# A nanobody against a COQ10 START domain protein

The target is Coenzyme Q-binding protein COQ10 START domain-containing protein.

Target sequence: MSTVQESIEVEVPLSTAYNQWTQFEDFPRFMEGVEQVTQVDERHNHWRTKVAGVTREFDTEIVDQLPDHKIAWRTLGGEVRQMGVVTFEPLDEARTQVRLAIDFEPDGVAEKAADAMGLVDRRVKGDLKRFKSFVEERGVAEGGWRGRITPGS

Starting nanobody, numbered sequentially along the chain: QVQLQESGGGLVQAGGSLRLSCAASGRIDNLYTMGWFRQAPGTEREFVAAIWWSSGAAYYADSVKGRFTISIDKAKNTVYLQMNSLKPEDTAVYYCAAYNVYSVSPEYYYWGQGTQVTVSS

In silico complex, binder last:
């Protein structure tokens, strides 16, 4: 397994960042290459992705979820083998440190594994930047409202 | 490598208090979270409380909010769980855990051996 780790500071309260991440069906709005996420039940999601012209579908299971603290998941079966975790640390009342790690099985020899890690790292970093813009813009766009994001809505 | 040792468990009447301690041997750095989980017979291990080693920010399960307080003493490499207003439902083996904030699986957690807490009515 190869591991990519990235972090970003978002200018929203802890619960806002956490709650937005629990809305998995919103992921296509900020994650590059994700076309659709469908919540199958409380622990399972179905994903459709298209990366470099290749469409893939796979399921994930939530394996750990601690409100306002962390979400961890893994892929179920198939050719895509990935596990992920996101954690949320309050920096203060208005800022949250988001940390994301992805473990995945790269194809082939060590050289190709290093190339795969670099590609995944760039995408994760970009996705975190888009998540930051997405969650911060929704807070600003709601004006006087707190940007209340209800899990599962 | 980290080894964790819990202490402070015991028998207490409902409404009483206990303080659990967990001493870590080995290095705990700012990318670690420490916490407490518990398991009653016939149940799954459940989260109780966690604390960021870096900031001291704490998180609690809803069932213990307002009654339990988690804290750290970095100089002693130790995490504490102050348990007040104990209820019979709090009876369980309490486990200390330490994990890197980037850990994707519970198998990467370090676990203590557990300490029994029994709350009688």
């Amino acid at each position: 397994m190869s591991t990519v780790q990235e972090s970003i500071e978002v200018e929203v309260p802890l619960s806002t960042a956490y709650n937005q991440w629990t809305q998995f069906e919103d992921f296509p709005r900020f994650m590059e290459g994700v076309e659709q996420v469908t919540q199958v039940d409380e622990r399972h999601n179905h994903w459709r992705t298209k990366v470099a012209g290749v469409t893939r579908e796979f399921d994930t299971e939530i394996v750990d979820q601690l409100p306002d603290h962390k979400i961890a998941w893994r892929t179920l079966g198939g050719e895509v083998r990935q596990m992920g975790v996101v954690t949320f640390e309050p920096l203060d009342e208005a800022r949250t440190q988001v940390r994301l790690a992805i473990d995945f099985e790269p194809d082939g020899v060590a050289e190709k594994a290093a190339d795969a890690m670099g590609l995944v790292d760039r995408r994760v970093k970009g996705d975190l930047k888009r998540f930051k813009s997405f969650v911060e813009e929704r807070g600003v766009a709601e004006g006087g409202w707190r940007g209340r994001i209800t899990p599962g809505s | 490598q980290v080894q964790l040792q819990e202490s402070g468990g015991g028998l207490v009447q409902a409404g009483g208090s206990l303080r659990l301690s967990c001493a870590a041997s080995g290095r705990i750095d700012n990318l670690y979270t420490m916490g407490w989980f518990r398991q009653a017979p016939g149940t799954e291990r459940e989260f109780v409380a966690a604390i960021w080693w870096s900031s001291g920010a704490a998180y609690y399960a809803d069932s213990v909010k307002g009654r339990f307080t988690i804290s750290i003493d970095k100089a002693k490499n130790t995490v504490y769980l102050q348990m007040n207003s104990l209820k019979p439902e709090d009876t369980a083996v309490y486990y200390c855990a330490a994990y890197n904030v980037y850990s994707v699986s519970p198998e990467y957690y370090y676990w203590g051996q557990g300490t029994q807490v029994t709350v009688s009515s």

All structures and changes in binding described here are computed, not measured.

## Around the target's Glu89, His69 and Val85

Round 1 tries S55H in CDR2, which makes for an essentially unchanged binder in the prediction. The binder's Ser55 hydrogen-bonds to the target's Glu89, and histidine keeps that bond while adding some packing. The nanobody's Glu44 also gains a salt bridge to the target's Arg43, but its Trp52 loses contact with the target's His69, Thr87 and Phe88. Gains and losses may cancel, and the starting sequence remains the working design.

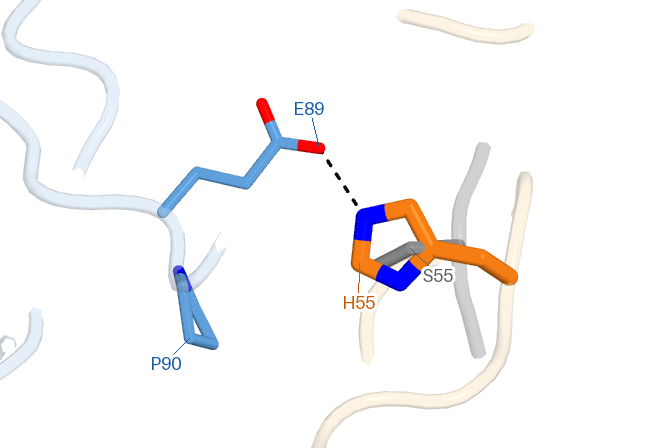
S55H beside the target's Glu89 and Pro90, with the old side chain in gray, the new one in orange and target residues in blue. The close-ups each come from a single predicted structure, whose polar contacts are dashed; the discussion ignores those that don't recur across predictions.

Round 2 makes the CDR3 swap Y99N, and predicted affinity falls far below that of the working design. The binder's Tyr99 hydrogen-bonds to the target's His69, whereas the variant cannot be placed on the target with confidence. Asparagine can form hydrogen bonds too, but it probably lacks the reach and broad surface of the aromatic ring. Tyrosine stays.

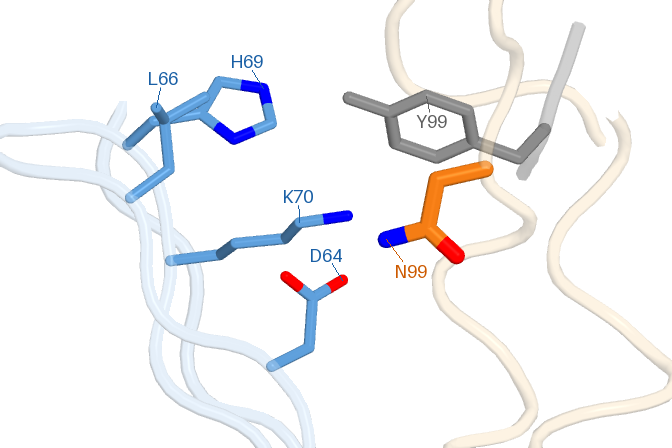
Y99N with the target's Asp64, Leu66, His69 and Lys70.

Round 3 tests V104I, also in CDR3, and modelled engagement is comparable to that of the working design. The binder's Val104 lies against the target's strand residues Met83, Gly84, Val85, Ala101 and Asp103. Isoleucine keeps all but Ala101, and the backbone of the binder's Ser103 gains a hydrogen bond to the target's Lys70. The patch seems to accept either β-branched side chain without rewarding the extra carbon, so valine is retained.

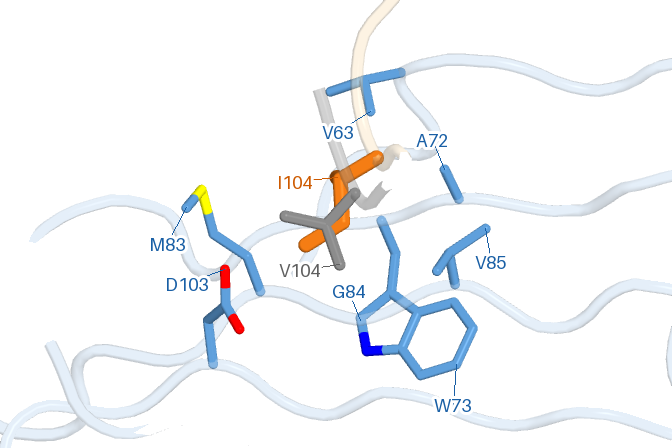
V104I among the target's Met83, Gly84, Val85 and Asp103.

## CDR2 beside the target's His69

Round 4 combines S55N and Y59I, which together make for a better predicted binder. Asn55 preserves serine's hydrogen bond to the target's Glu89 and adds one to the backbone of Pro90. The binder's Tyr59 lies against the target's Leu14, Asp68, His69 and Pro90 and bonds to the Phe88 backbone, while the smaller isoleucine touches only His69. Elsewhere, the binder's Tyr99 gains packing on that histidine, and its Trp52 leaves the target's Thr87.

The new backbone bond may help, or the bulky tyrosine may fit less comfortably than its many contacts suggest. Neither swap is tested alone, so the credit cannot be divided. Both enter the working design.

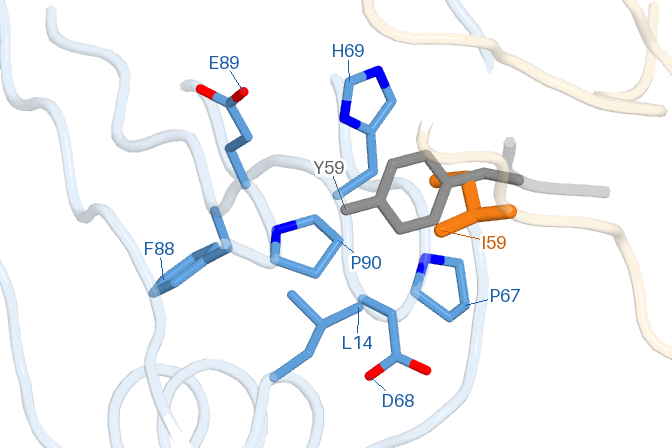
Y59I near the target's Leu14, Asp68, His69, Phe88 and Pro90.

Round 5 changes the same position with I59T, and computed affinity improves over the working design. Threonine is β-branched like isoleucine and still rests against the target's His69, but its hydroxyl also allows a hydrogen bond to that residue. The binder's Trp52 gains packing on the target's Leu14 and a bond to the Phe88 backbone, both formerly contacts of Tyr59.

The binder's Tyr99 shifts its packing from the target's His69 to Lys70, its Thr33 eases away from His69, and its Asn55 gives up the bond to Glu89. A small polar residue appears to suit the histidine while letting the tryptophan settle. Thr59 is carried forward.

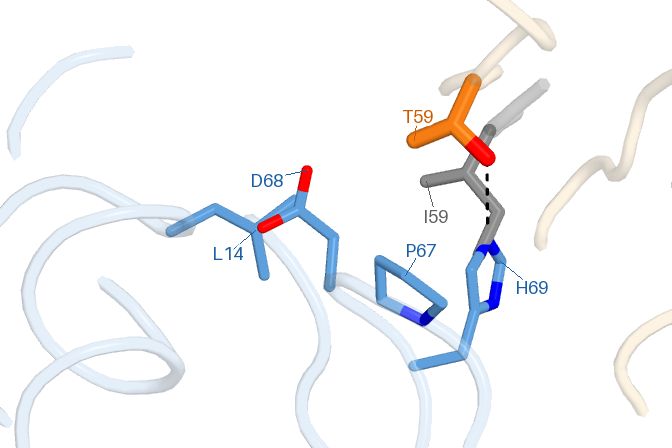
I59T with the target's Leu14, Pro67, Asp68 and His69.

Round 6 pairs A50N in CDR2 with S103T in CDR3, and predicted engagement is sharply reduced. The binder's Ala50 only grazes the target's His69, whereas asparagine packs against it and forms a hydrogen bond. The binder's Thr33 and Tyr99 also close on the histidine, but Thr59 loses its bond there, and Trp52 loses the target's Leu14 and its bond to Phe88.

At binder position 103, serine brushes the target's Lys70 and Val85, and threonine only Val85. Competition for His69 is a plausible cause of the decline, although the pairing prevents a firm assignment. Neither swap is kept.

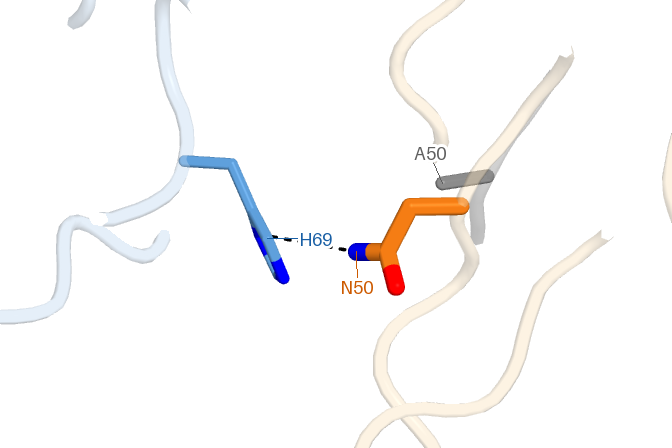
A50N next to the target's His69.

## CDR3 and the tip of CDR2

Round 7 joins Y99G with S105T in CDR3, making for a far worse predicted binder. In the working design, Tyr99 packs against the target's Lys70, while Ser105 has no lasting contact. The variant yields no reliable bound structure. Glycine removes the ring and loosens the backbone, which makes it the likelier cause given round 2, though a contribution from Thr105 is possible. Both swaps are dropped.

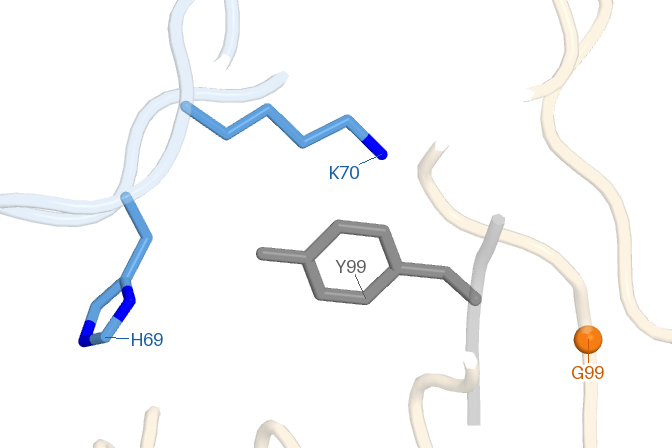
Y99G beside the target's His69 and Lys70.

Round 8 introduces S54K in CDR2 and V104L in CDR3, and affinity in silico declines steeply. The binder's Ser54 hydrogen-bonds to the target's Glu89. Lysine might seem a natural partner for that glutamate, but it loses the bond and brings its positive charge near the target's Arg99.

Meanwhile, the binder's Leu104 keeps the target's Gly84, Val85 and Asp103 but misses Met83 and Ala101. Charge repulsion and poorer packing could each contribute, and the working design stands.

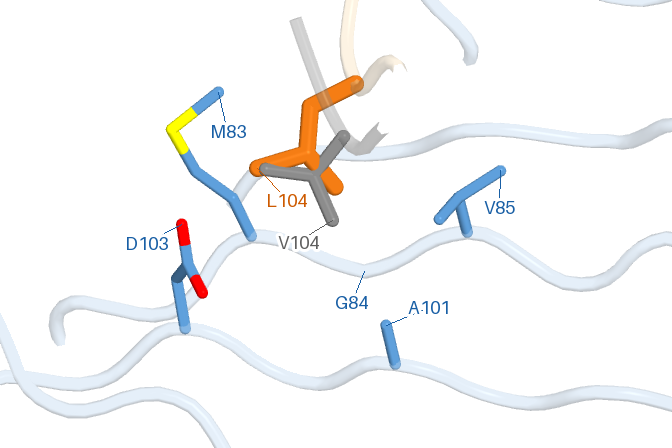
V104L against the target's Met83, Gly84, Val85, Ala101 and Asp103.

Round 9 tries S54W alone, and modelled engagement drops far below that of the working design. A large indole replaces the hydroxyl that bonds to the target's Glu89, and no dependable binding arrangement emerges. Together with the lysine variant, this suggests that the position needs a short hydrogen-bond donor. Ser54 remains.

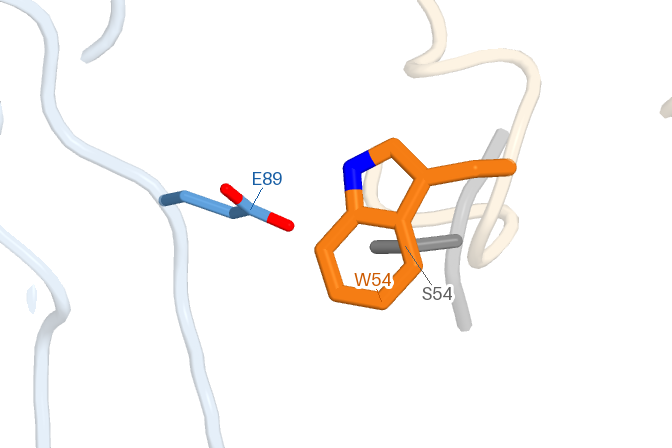
S54W beside the target's Glu89.

Round 10 tests Y99S, which makes for a much worse binder by computation. Serine offers a hydroxyl but no ring to lay against the target's Lys70, and the placement of the nanobody becomes uncertain. Asparagine, glycine and serine variants all share this result, suggesting that tyrosine's bulk supports the interface, the shape of CDR3, or both. Tyr99 is kept.

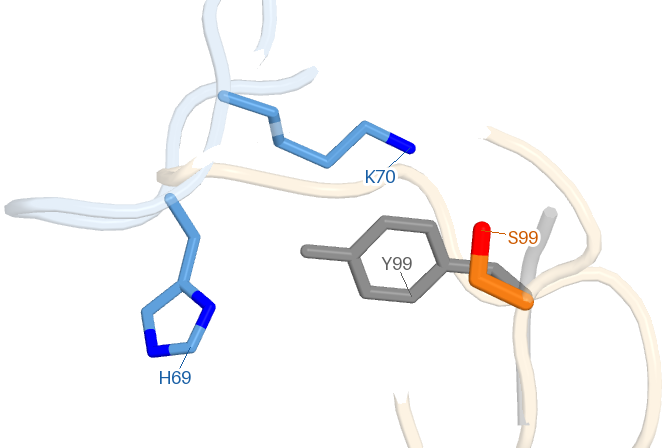
Y99S near the target's His69 and Lys70, with the variant laid onto the earlier design's pose.

## CDR1 and the flanks of the site

Round 11 makes the CDR1 swap T33L, and predicted affinity declines severely. The binder's Thr33 has only glancing contact with the target's His69, yet the leucine variant has no trustworthy bound structure. So light a contact does not explain the loss. Leucine may be too large for the space, or may disturb the neighbouring loops. The swap is discarded.

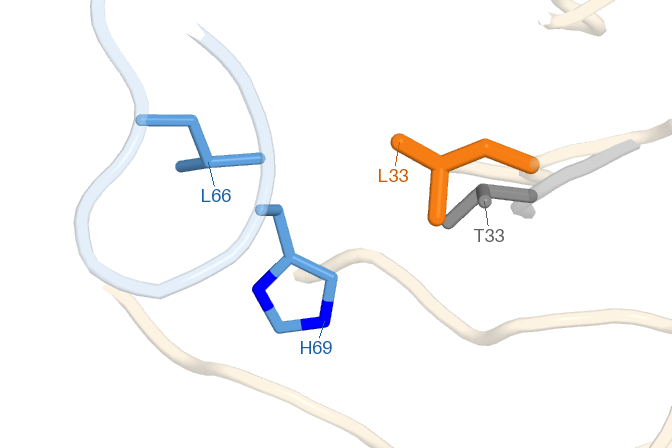
T33L with the target's Leu66 and His69.

Round 12 combines N55K in CDR2 with Y109Q in CDR3, and computed engagement is greatly reduced. The binder's Asn55 bonds to the backbone of the target's Pro90, and its Tyr109 both packs against and bonds to the target's Asp64. Neither flexible replacement holds a stable contact.

The binder's Trp52 again loses the target's Leu14 and its bond to Phe88, and Thr59 loses its bond to His69. New contacts from the binder's Thr33, Phe37 and Glu44 to the target's His69, Leu66 and Thr150, respectively, apparently do not compensate. Either swap could be responsible, and neither is adopted.

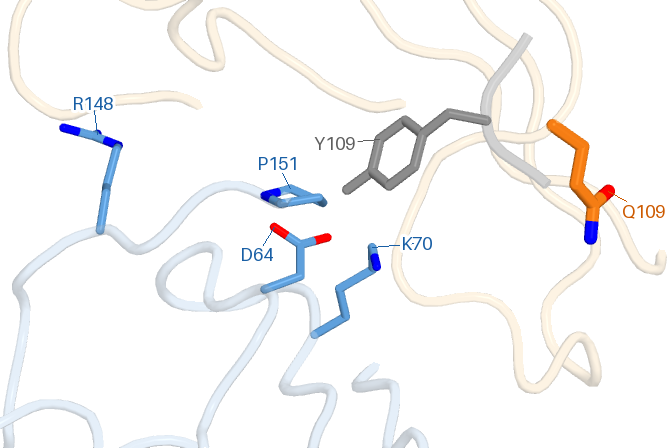
Y109Q among the target's Asp64, Lys70, Arg148 and Pro151.

Round 13 tries T33S, which makes for a worse predicted binder. Unlike threonine, serine at this position hydrogen-bonds to the target's His69, but the binder's Thr59 loses its own bond to that residue. The binder's Trp52 trades the target's Leu14 and Pro90 for Thr87, while its Phe37 and Tyr99 gain packing on Leu66 and His69.

As in round 6, a new partner for the histidine coincides with the loss of an existing one. With both a larger and a smaller residue faring worse, threonine's shape may help organize this region, and it stays.

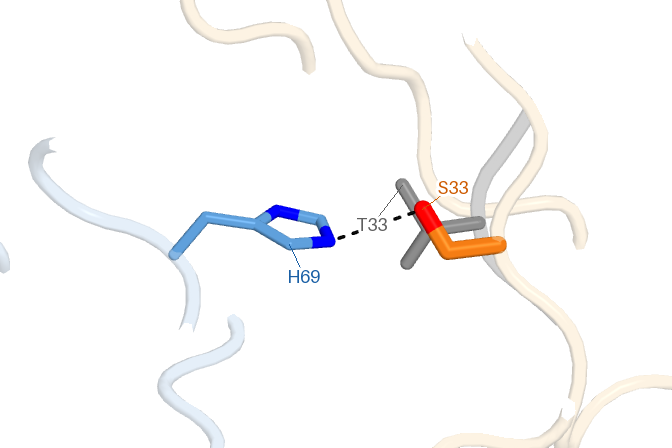
T33S next to the target's His69.

## CDR3 across the target's strands

Round 14 places S103D in CDR3, and affinity in silico is on par with the working design. The binder's Ser103 lightly touches the target's Lys70 and Val85. Aspartate brushes only Val85 and forms no salt bridge with the lysine, on which the binder's Tyr109 gains some packing. The side chain seems too peripheral for its charge to matter, and serine is retained.

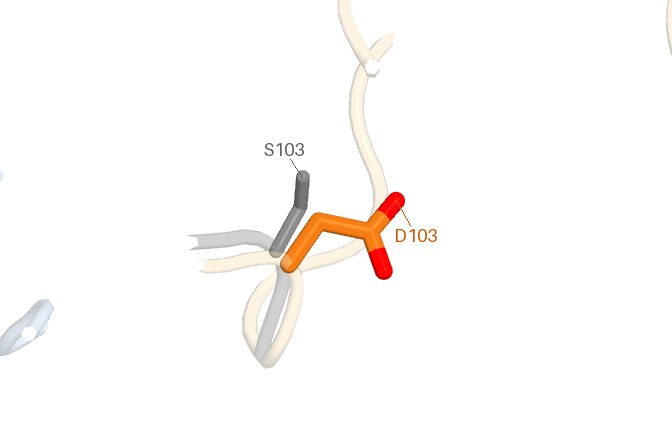
S103D, with no target residue close enough to be drawn.

Round 15 pairs Y102F with S105F in CDR3, and predicted engagement is reduced. The binder's Tyr102 covers the target's Gln5, Arg99, Leu100 and Ala101, and phenylalanine keeps all but Leu100. Phe105 reaches the target's Met83, where serine has no steady contact, but the binder's adjacent Pro106 parts from the target's Pro151. The missing hydroxyl or the added bulk could account for the decline, and both swaps are set aside.

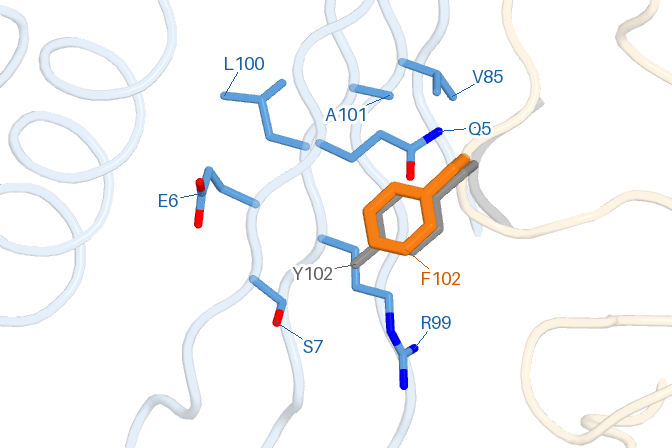
Y102F over the target's Gln5, Arg99, Leu100 and Ala101.

## The interface as a whole

The best design is the one from round 5, which differs from the start by S55N and Y59T. It is predicted to bind far better than the starting nanobody, and its interface is modelled with confidence.

Final sequence: QVQLQESGGGLVQAGGSLRLSCAASGRIDNLYTMGWFRQAPGTEREFVAAIWWSNGAATYADSVKGRFTISIDKAKNTVYLQMNSLKPEDTAVYYCAAYNVYSVSPEYYYWGQGTQVTVSS

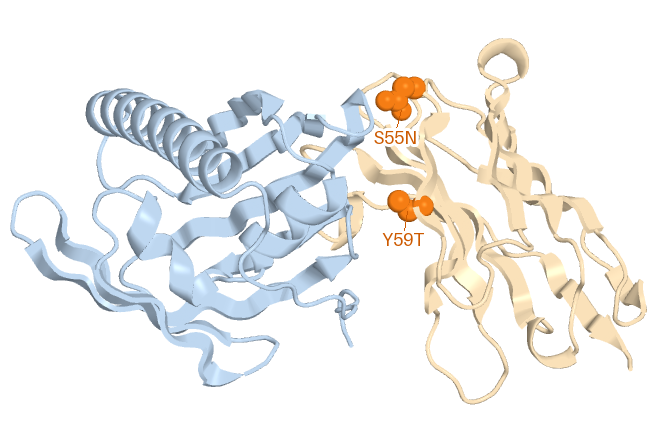
The final complex, with the target in pale blue, the binder in pale orange and the side chains that differ from the start as orange spheres.

In CDR2, the predictions favor small polar residues around a large aromatic one. The binder's Trp52 spans the target's Leu14, His69 and Phe88 through Pro90, while its Ser54, Asn55 and Thr59 hydrogen-bond to Glu89, the Pro90 backbone and His69, respectively. Beside them, threonine is preferred at binder position 33, and the framework's Phe47 rests on the target's Leu66.

In CDR3, they favor tyrosine at position 99 against the target's Lys70, and a β-branched hydrophobic residue at 104 on the patch around Gly84 and Val85. The binder's Tyr102 on the target's strands and Tyr109 at Asp64 also look worth keeping, although each is changed only as part of a pair. Its Val101 packs on the target's Thr87 and Arg99, and its Pro106 on Pro151.

The predictions argue against small residues at binder position 99, against long, bulky or positive ones at 54, and against extra hydrogen-bond partners for the target's His69 that come at the expense of Thr59 and Trp52.